The target is the Lysozyme inhibitor LprI-like N-terminal domain-containing protein from Ahrensia.

Target sequence: MNNTIIVTAALSFATLCTMAQASDQEVDCDNAETQFEMNHCSGLEFDAADKALNKTWSKIRAAVKTIDENNKEYAPYEPSAADNLLKAQRAWIDYRDGQCAAEAAQYAGGTIQPLIRSTCLTDMTKKRTKELQEMIVDR

Starting binder, the first template: MSRAERIEERLEEEVRKVFESESASPELKRFARRVYRRIKRVLGSPNKKSLGMRLFLAAREVYQESEPSSELQAFFRSVLKILQEEGEKDAKP

This is the structural model for those sequences.
Amino acid sequence: MNNTIIVTAALSFATLCTMAQASDQEVDCDNAETQFEMNHCSGLEFDAADKALNKTWSKIRAAVKTIDENNKEYAPYEPSAADNLLKAQRAWIDYRDGQCAAEAAQYAGGTIQPLIRSTCLTDMTKKRTKELQEMIVDR
Amino acid sequence: MSRAERIEERLEEEVRKVFESESASPELKRFARRVYRRIKRVLGSPNKKSLGMRLFLAAREVYQESEPSSELQAFFRSVLKILQEEGEKDAKP
């Protein structure tokens, strides 16, 4: 008999995305009061900040690729702006994650630790989004 | 008593302990006063949405603007404990 439980693996493609949207209990983040609710809602705030960063990232990548195109004729040996920015972004993600894990480690074992971590991640991600917008936009 | 009143009362007591302490540094007294003022500002706002989160963020902001020390961290932990416990009392079943 069976079970076959590998069925969960077969369903994960489409179902994971759908189940995550349909099965979540709605926490009212306007009235988050318990530590569990605040941890949950701060995680959602980070998800939103991360999505905003990814949207900005798409725009900035296009802008730096234009810089590389403009350099082809008059500065052909200039290192790729797109490659260097990607390298910077990857290093920054590691920096953010390490910094926030270290900040949160002071509260290890306590239920407030996820709130500290998510708040740190949100703060750094919003600042990075602003840095990227200011680096190239209007120039 | 409302959550706001309970938080204010407990935080006043913690601040009073700091100012009455012979060993508390001027930096800790300054930090305690700043946290108290910032928390009271949030509590006095007509906006009641996300009160627990807004109180947490307000206290954290003051802490991040300060030079870290074990004294400040200990007081900050006591503030977070007050905020957490009073928020839990208002949790719906």

Nothing here has been tested at the bench: the structures are computed models, and each effect is called from how a structure prediction model scores the interface.

The first variant carries two mutations, R3S in the binder's helix 1 and E88L in its helix 4, and together they are expected to reduce affinity. In the template, Arg3 forms a salt bridge with target Glu33, while Glu88 rests against target Thr34 and its side chain hydrogen-bonds to the backbone of target Gln35. Neither Ser3 nor Leu88 keeps a steady contact, and the neighboring binder residue Gln84 loses its packing against Gln35. Serine has no charge to offer Glu33, which probably contributes, but the pair cannot be separated. The template stays as it is.

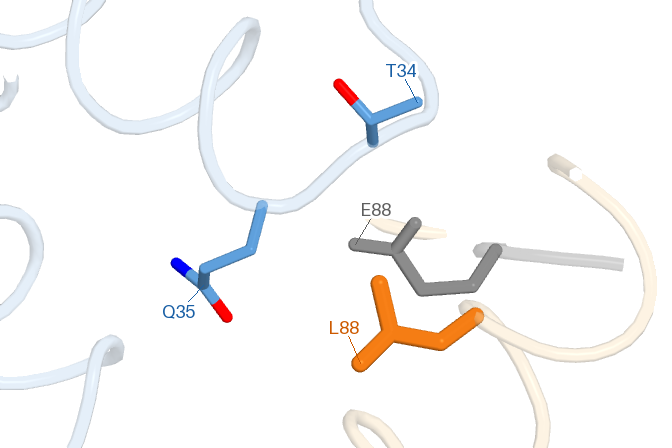
Close-up of E88L, with the old side chain in gray, the new one in orange and target residues Thr34 and Gln35 in blue. Only one of the repeated predictions is pictured each time, with dashes for its possible hydrogen bonds; the description keeps to bonds found in a majority of the models.

Next come F56I in helix 3 and A91L near the end of helix 4, and predicted binding is again reduced. Phe56 sits against target Leu115, Ile116 and Thr119. Ile56 keeps Leu115 and adds Met38 and Ile112, but gives up Ile116 and Thr119. Leu91 does gain contact with target Glu33 and Thr34, where Ala91 only grazes Thr34. New contacts therefore do not rescue the variant; a likely reason is that isoleucine lacks the broad aromatic ring of phenylalanine, though A91L may share the blame. The template is unchanged.

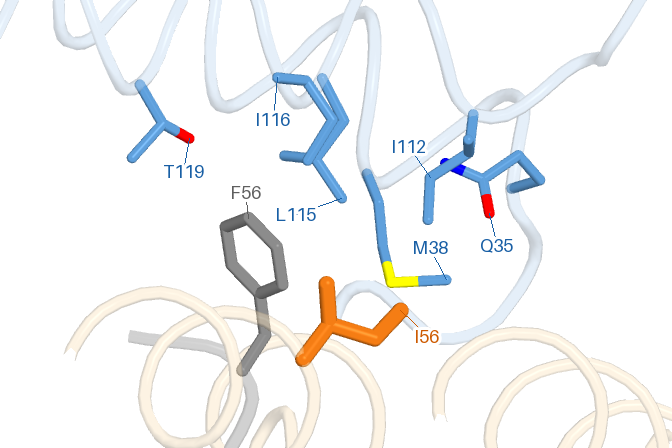
Close-up of F56I beside target residues Gln35, Met38, Ile112, Leu115, Ile116 and Thr119.

G52A, a single mutation in helix 3, is predicted to be beneficial, and it is carried forward into the template. Gly52 lies close to target Ala32, Glu33 and Met38 without firmly engaging them. Ala52 settles against Glu33 and Met38, and its backbone hydrogen-bonds to Glu33. Nearby, binder Ser50 exchanges its hydrogen bonds with target Cys29 and Asp30 for others with Asn31 and Ala32. The added methyl group is small and nonpolar, which plausibly suits the space beside Met38.

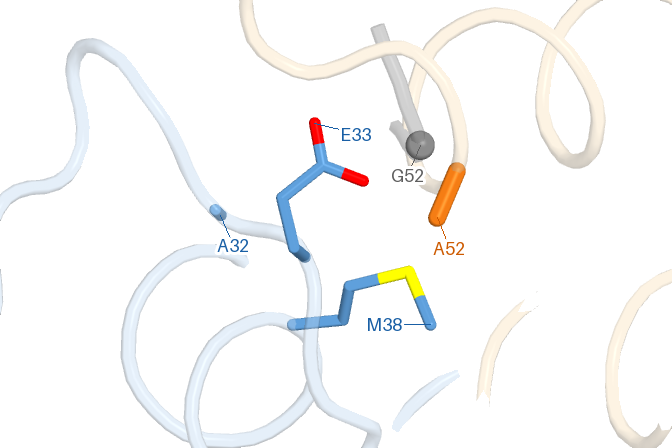
Close-up of G52A beside target residues Ala32, Glu33 and Met38.

With Q73N, in helix 4, predicted binding is essentially unchanged, so the template keeps Gln73. That glutamine hydrogen-bonds to target Gln106, whereas the shorter Asn73 only just reaches it. Binder Arg77 shifts at the same time, trading its hydrogen bond with the backbone of Gln106 for one with that residue's side chain. This may compensate for what Asn73 loses, since Gln106 still has a polar partner.

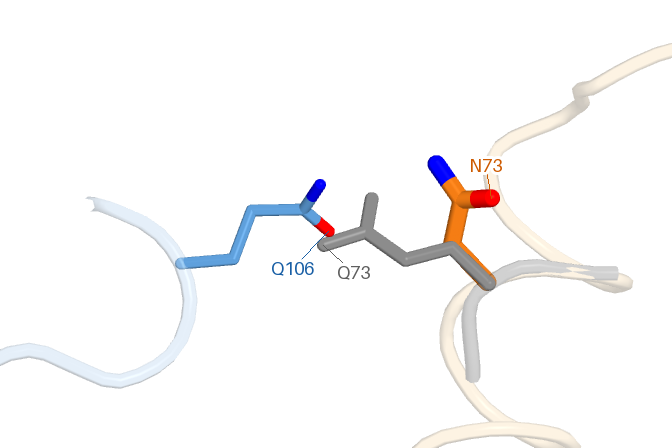
Close-up of Q73N beside target residue Gln106.

The next variant combines L57K in helix 3 with D90N in helix 4, and the model forecasts a gain; both mutations join the template. Leu57 has only a glancing contact with target Thr119, while Lys57 forms a salt bridge with target Glu45. Asp90 has no steady contact, while Asn90 hydrogen-bonds to target Glu33 and packs against it. Binder Met53 also picks up target Ser42, and Ser50 returns to Cys29 and Asp30. Charge offers a reasonable explanation at both sites: one mutation places a positive group near an acidic residue, and the other removes a negative group from near one. The pair arrives together, however, so neither mutation can claim the gain.

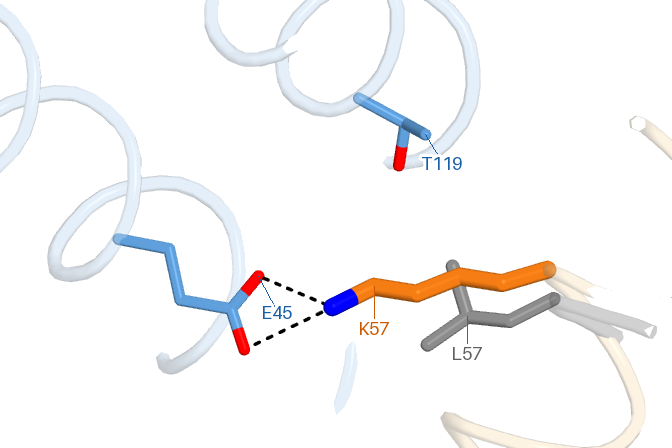
Close-up of L57K beside target residues Glu45 and Thr119.

K57N tests the new lysine on its own, and it is predicted to be deleterious. Asn57 cannot maintain the salt bridge with target Glu45 and is left with a slight contact to Thr119. Binder Phe56 also loses Ile112, and Arg60 loses its salt bridge with target Asp123. Asparagine is shorter and uncharged, so the missing attraction to Glu45 is a likely cause. Lys57 stays in the template.

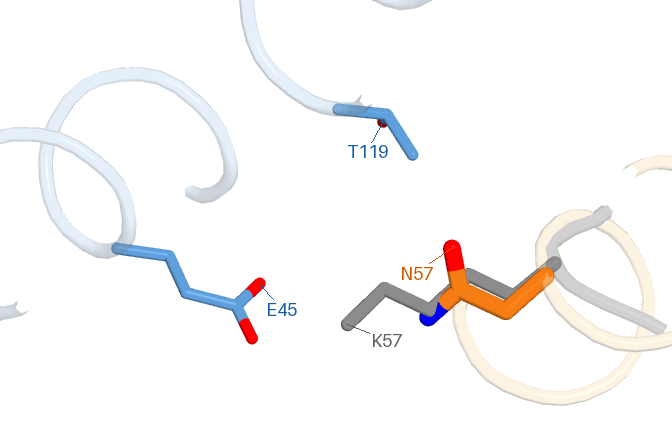
Close-up of K57N beside target residues Glu45 and Thr119.

In helix 4, G87Q brings a predicted loss, and the template retains Gly87. The glycine makes light contact with target Glu33. Gln87 does little more, touching Glu33 and Met38 without a firm hold on either, while binder Phe56 loses its contact with Met38. The larger side chain may disturb the packing around Met38 without repaying the cost, but these modest changes explain the result only in part.

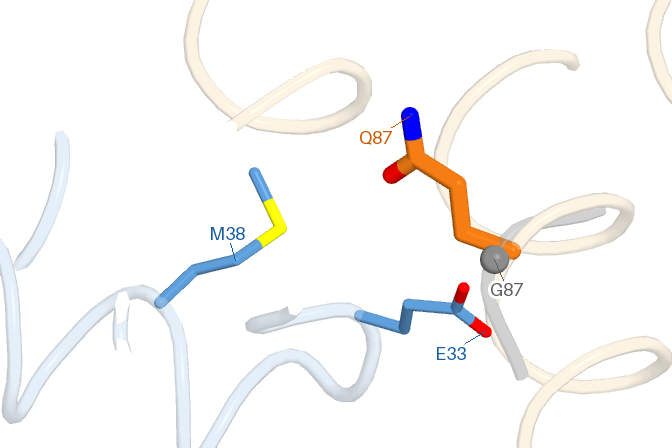
Close-up of G87Q beside target residues Glu33 and Met38.

F56L returns to the helix 3 phenylalanine, this time alone, and it is expected to reduce affinity by a large margin. In the current template Phe56 reaches target Met38, Ile112, Leu115, Ile116 and Thr119; Leu56 holds only Met38 and Leu115. Binder Ala52 loses Met38 as well, and a new hydrogen bond between binder Gln64 and target Glu103 does not offset the damage. Leucine is greasy enough for this patch but smaller than phenylalanine and not aromatic, which probably leaves part of the surface uncovered. Phe56 is kept.

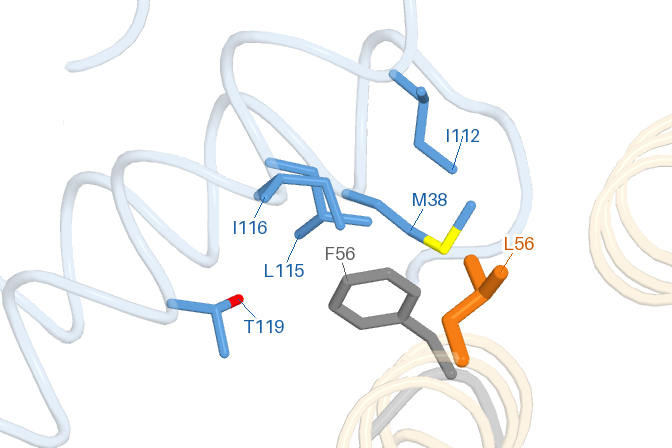
Close-up of F56L beside target residues Met38, Ile112, Leu115, Ile116 and Thr119.

S50P, in the loop before helix 3, is paired with F76A in helix 4, and the predicted loss is large. The template's Ser50 uses its side chain to hydrogen-bond to the backbone of target Cys29, and its backbone pairs with that of Asp30. Phe76 lies against target Tyr107. The model cannot place this variant reliably, so its new contacts cannot be read. Proline lacks the backbone hydrogen-bond donor of other residues and alanine lacks an aromatic ring; either change could hurt, and nothing here separates them. The template does not change.

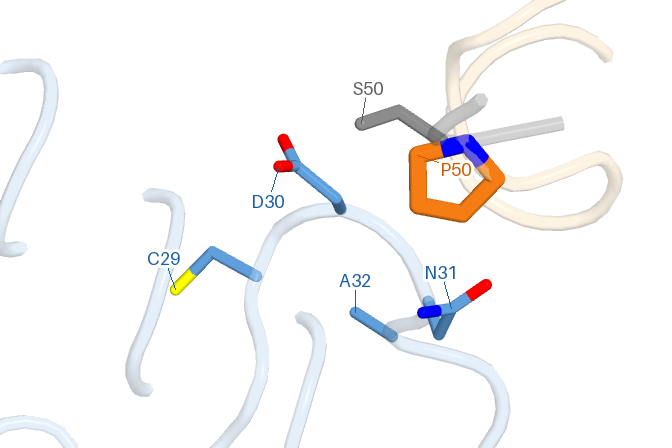
Close-up of S50P beside target residues Cys29, Asp30, Asn31 and Ala32.

F76Y and L80N, both in helix 4, are tried together, and predicted binding is reduced. Phe76 packs against target Tyr107, and Leu80 against Tyr107 and Ile112. Tyr76 makes only light contact with Tyr107 and Ile116, while Asn80 keeps Ile112 but loses Tyr107. Replacing a nonpolar leucine with a polar asparagine is a poor match for this mostly greasy surface, which may account for some of the loss. The share due to F76Y remains unknown, and the template keeps both original residues.

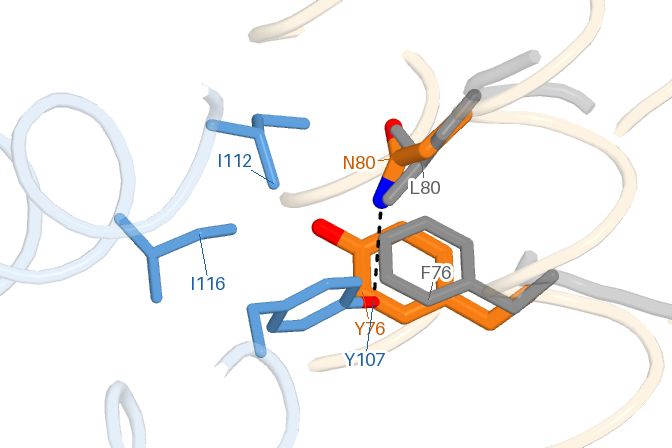
Close-up of F76Y and L80N beside target residues Tyr107, Ile112 and Ile116.

A52E and K57I change two helix 3 positions at once, and the variant is predicted to be strongly deleterious. In the template, Ala52 packs against target Met38 and Lys57 forms its salt bridge with Glu45. No dependable placement emerges for the variant, so there are no new contacts to compare. Charge suggests a cause: glutamate enters a region near target Glu33, and isoleucine cannot pair with Glu45. How the harm divides between them is unclear. The template carries on with Ala52 and Lys57.

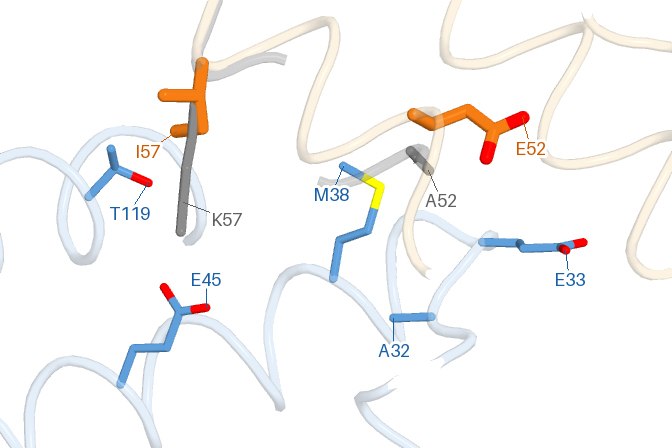
Close-up of A52E and K57I, with the variant laid onto the earlier design's pose, beside target residues Ala32, Glu33, Met38, Glu45 and Thr119.

For S50Y in the loop and R77I in helix 4, the model predicts a large loss. Tyr50 looks well occupied: it packs against target Cys29 and Asp30, keeps the backbone pairing with Asp30 and adds a hydrogen bond to that residue, though the bond to the backbone of Cys29 is gone. Ile77 fares less well. Arg77 hydrogen-bonds to the backbone of target Gln106 and packs against Tyr107, whereas isoleucine retains only a faint contact with Tyr107. Losing a long polar side chain there is a plausible cause, but the bulk added at position 50 cannot be ruled out. The template is left alone.

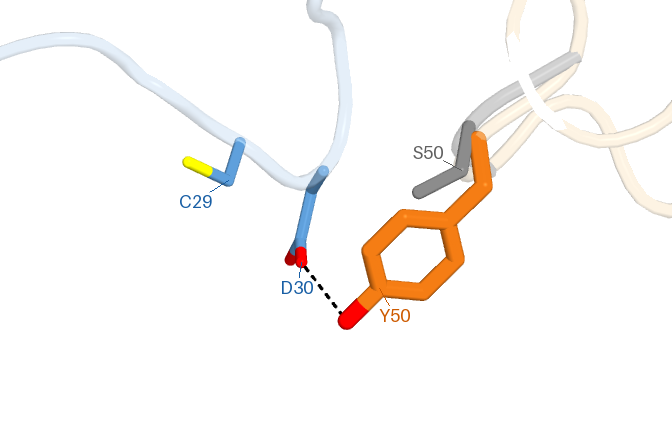
Close-up of S50Y beside target residues Cys29 and Asp30.

F56M is another single mutation at the helix 3 phenylalanine, and a large drop in affinity is predicted. Met56 still packs against target Met38, Ile112 and Leu115, but loses Ile116 and Thr119. Binder Ala52 lets go of Met38, and Met53 of Leu115. Methionine is long and nonpolar, so greasiness alone does not seem to be enough; the flat aromatic ring is the feature it lacks. Phe56 remains in the template.

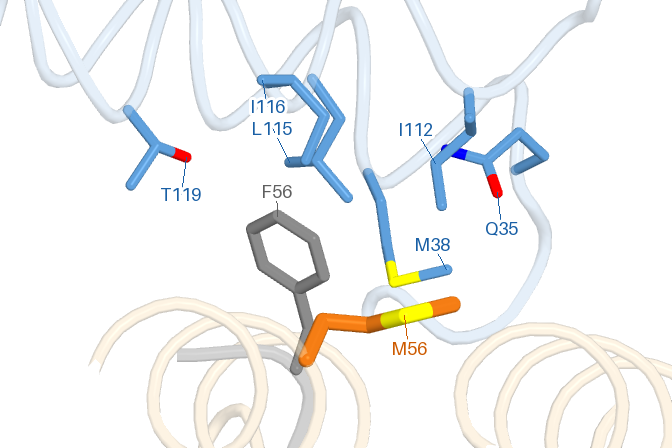
Close-up of F56M beside target residues Gln35, Met38, Ile112, Leu115, Ile116 and Thr119.

R60T, also in helix 3, is expected to weaken binding greatly. Arg60 forms salt bridges with target Glu103 and Asp123 and packs against Thr119. Thr60 makes no steady contact with the target, and binder Ala52 loses Met38 too. Threonine is short and uncharged, so it probably can neither reach nor balance the two acidic residues. The template retains Arg60.

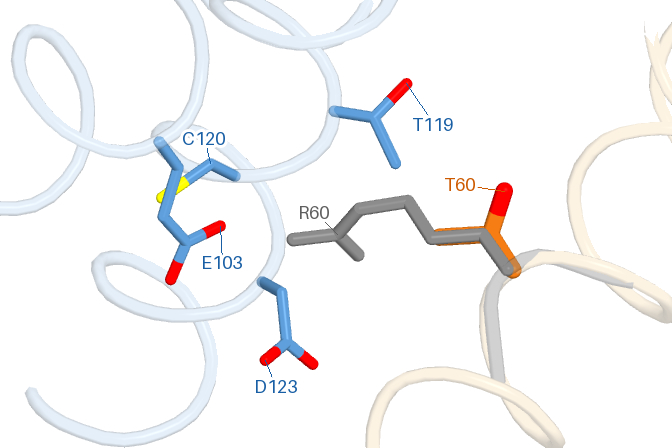
Close-up of R60T beside target residues Glu103, Thr119, Cys120 and Asp123.

R60M places a longer nonpolar side chain at the same position, and predicted binding is reduced, though less severely than with threonine. Met60 preserves the packing against target Thr119 but not the salt bridges with Glu103 and Asp123. Elsewhere, binder Ser50 shifts its hydrogen bonds from Cys29 toward Asn31, and Met53 loses Ser42. Length seems to recover part of arginine's role, while the missing charge plausibly explains the remaining deficit. Arg60 stays.

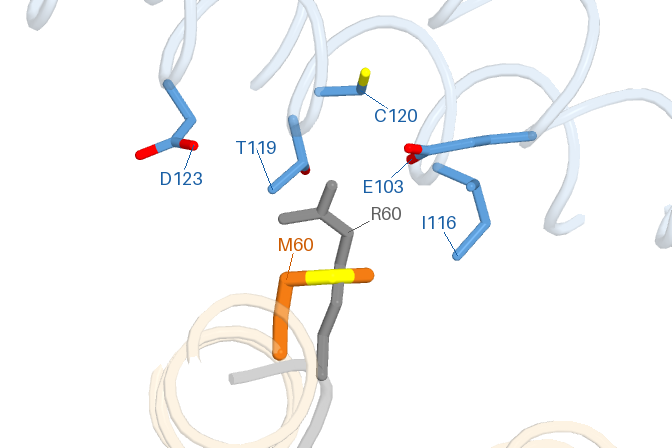
Close-up of R60M beside target residues Glu103, Ile116, Thr119, Cys120 and Asp123.

N90Q, in helix 4, is predicted to be neutral, and the template keeps Asn90. Gln90 still packs against target Glu33 but loses the hydrogen bond to it, and the backbone hydrogen bond from binder Ala91 to Glu33 disappears as well. Both side chains are polar and uncharged, which may be what matters most here; the lost hydrogen bonds seem to carry little weight in the prediction.

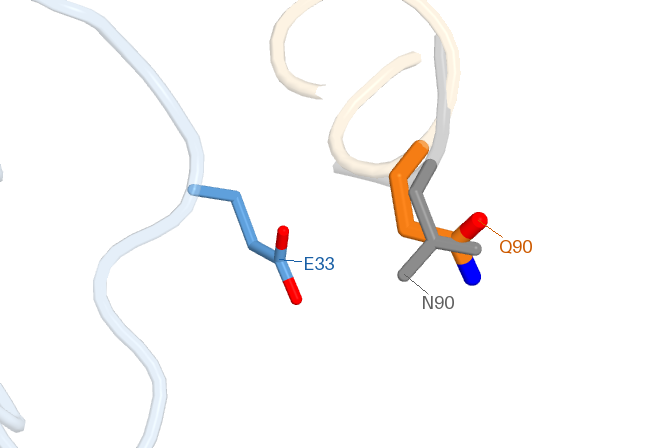
Close-up of N90Q beside target residue Glu33.

Two tyrosines enter together in Q64Y, in helix 3, and E88Y, in helix 4, and a large predicted loss follows. Tyr64 gains a hydrogen bond to target Glu103, which Gln64 only brushes. Tyr88 gives up Thr34 and the backbone of Gln35, but hydrogen-bonds to the Gln35 side chain and packs against Gln35 and Met38. Ser50 shifts away from Cys29 again, and Met53 loses Ser42. On contacts alone this variant does not look so poor, so they do not explain the size of the drop. The template is not altered.

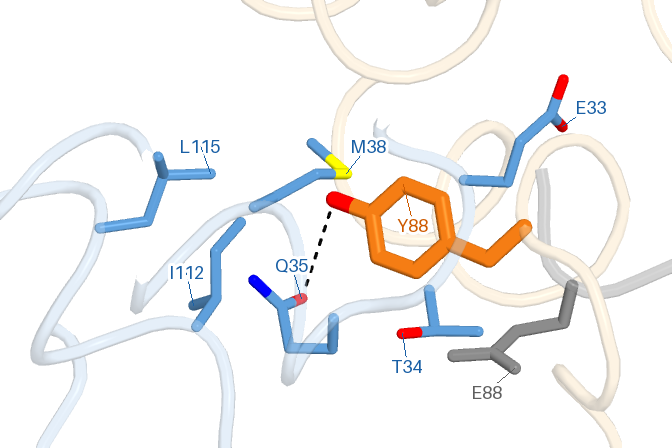
Close-up of E88Y beside target residues Glu33, Thr34, Gln35, Met38, Ile112 and Leu115.

A52L in helix 3 and R77Y in helix 4 form the next pair, and together they are predicted to be severely deleterious. Ala52 packs against target Met38; Arg77 hydrogen-bonds to the backbone of Gln106 and packs against Tyr107. The variant's pose is too uncertain to show what replaces these contacts. Leucine may be too large for the place alanine occupies, but R77Y also removes a positive charge, and the two effects remain entangled. Ala52 and Arg77 are kept.

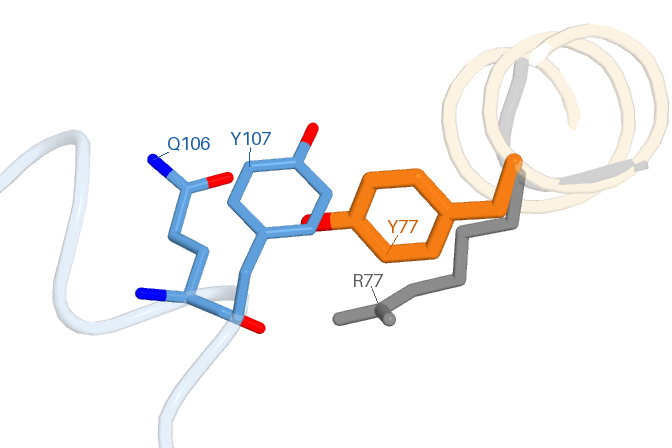
Close-up of R77Y, with the variant laid onto the earlier design's pose, beside target residues Gln106 and Tyr107.

Q73K and E88R, both in helix 4, are expected to reduce affinity. Lys73 preserves the hydrogen bond to target Gln106, but Arg88 has no steady contact where Glu88 holds Thr34 and the backbone of Gln35. Binder Phe56 loses Ile112 and Phe76 loses Tyr107, while Gln64 gains a hydrogen bond to Glu103. The lost contacts at position 88 and around the two phenylalanines fit the result, although neither mutation is isolated. The template remains in place.

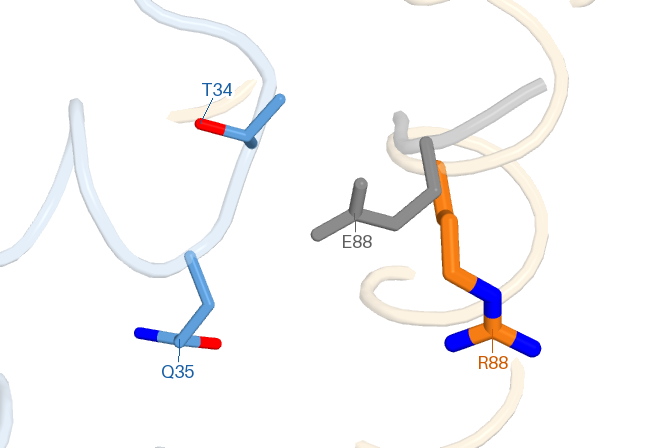
Close-up of E88R beside target residues Thr34 and Gln35.

The best design overall is therefore the starting binder with G52A, L57K and D90N, and its predicted binding is far better than that of the start.

Best design: MSRAERIEERLEEEVRKVFESESASPELKRFARRVYRRIKRVLGSPNKKSLAMRLFKAAREVYQESEPSSELQAFFRSVLKILQEEGEKNAKP

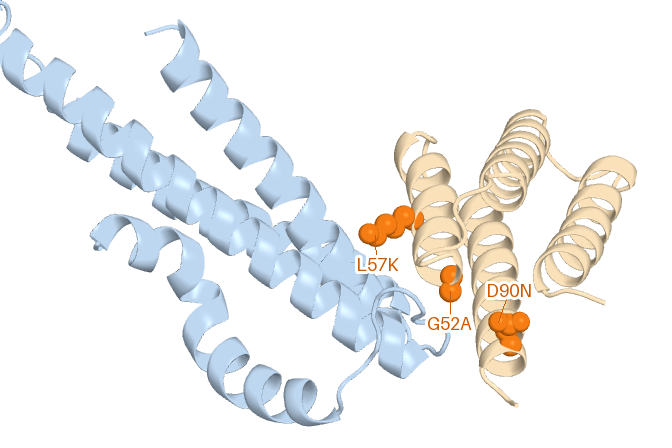
The whole complex, with the target in pale blue, the binder in pale orange and the side chains that differ from the start shown as orange spheres.

The predictions favor a binder that meets this target with a greasy center flanked by well-placed charge. The center is binder Phe56, set against target Met38, Ile112, Leu115, Ile116 and Thr119. It appears to need an aromatic side chain: leucine and methionine are each predicted to be much worse on their own, and isoleucine is also worse, though tested beside A91L. Met53 and Leu80 add nonpolar contacts around it, and a polar residue at position 80 looks unwise, with the caution that L80N came with F76Y.

Around that center, the target's acidic residues favor positive partners. Arg60, facing Glu103 and Asp123, should be both long and charged, since methionine loses less than threonine but still loses. Lys57 suits Glu45, and asparagine in its place is predicted to be worse. Arg3 probably plays a similar role at Glu33, though its only replacement was paired with another mutation.

Size matters where the chains come close. At position 52, alanine is favored over glycine; glutamate and leucine both appear in much poorer variants, but never alone. At position 87, glycine is favored over glutamine.

Some polar positions are more forgiving. Asparagine and glutamine are predicted to perform about equally at both 73 and 90. Others call for caution: every variant that changes Ser50, Phe76, Arg77 or Glu88 is predicted to lose affinity, yet each carries a second mutation, so keeping these residues is the safer choice rather than a proven need. Finally, a new contact is not a gain in itself, as several variants here add contacts and are still predicted to bind less well.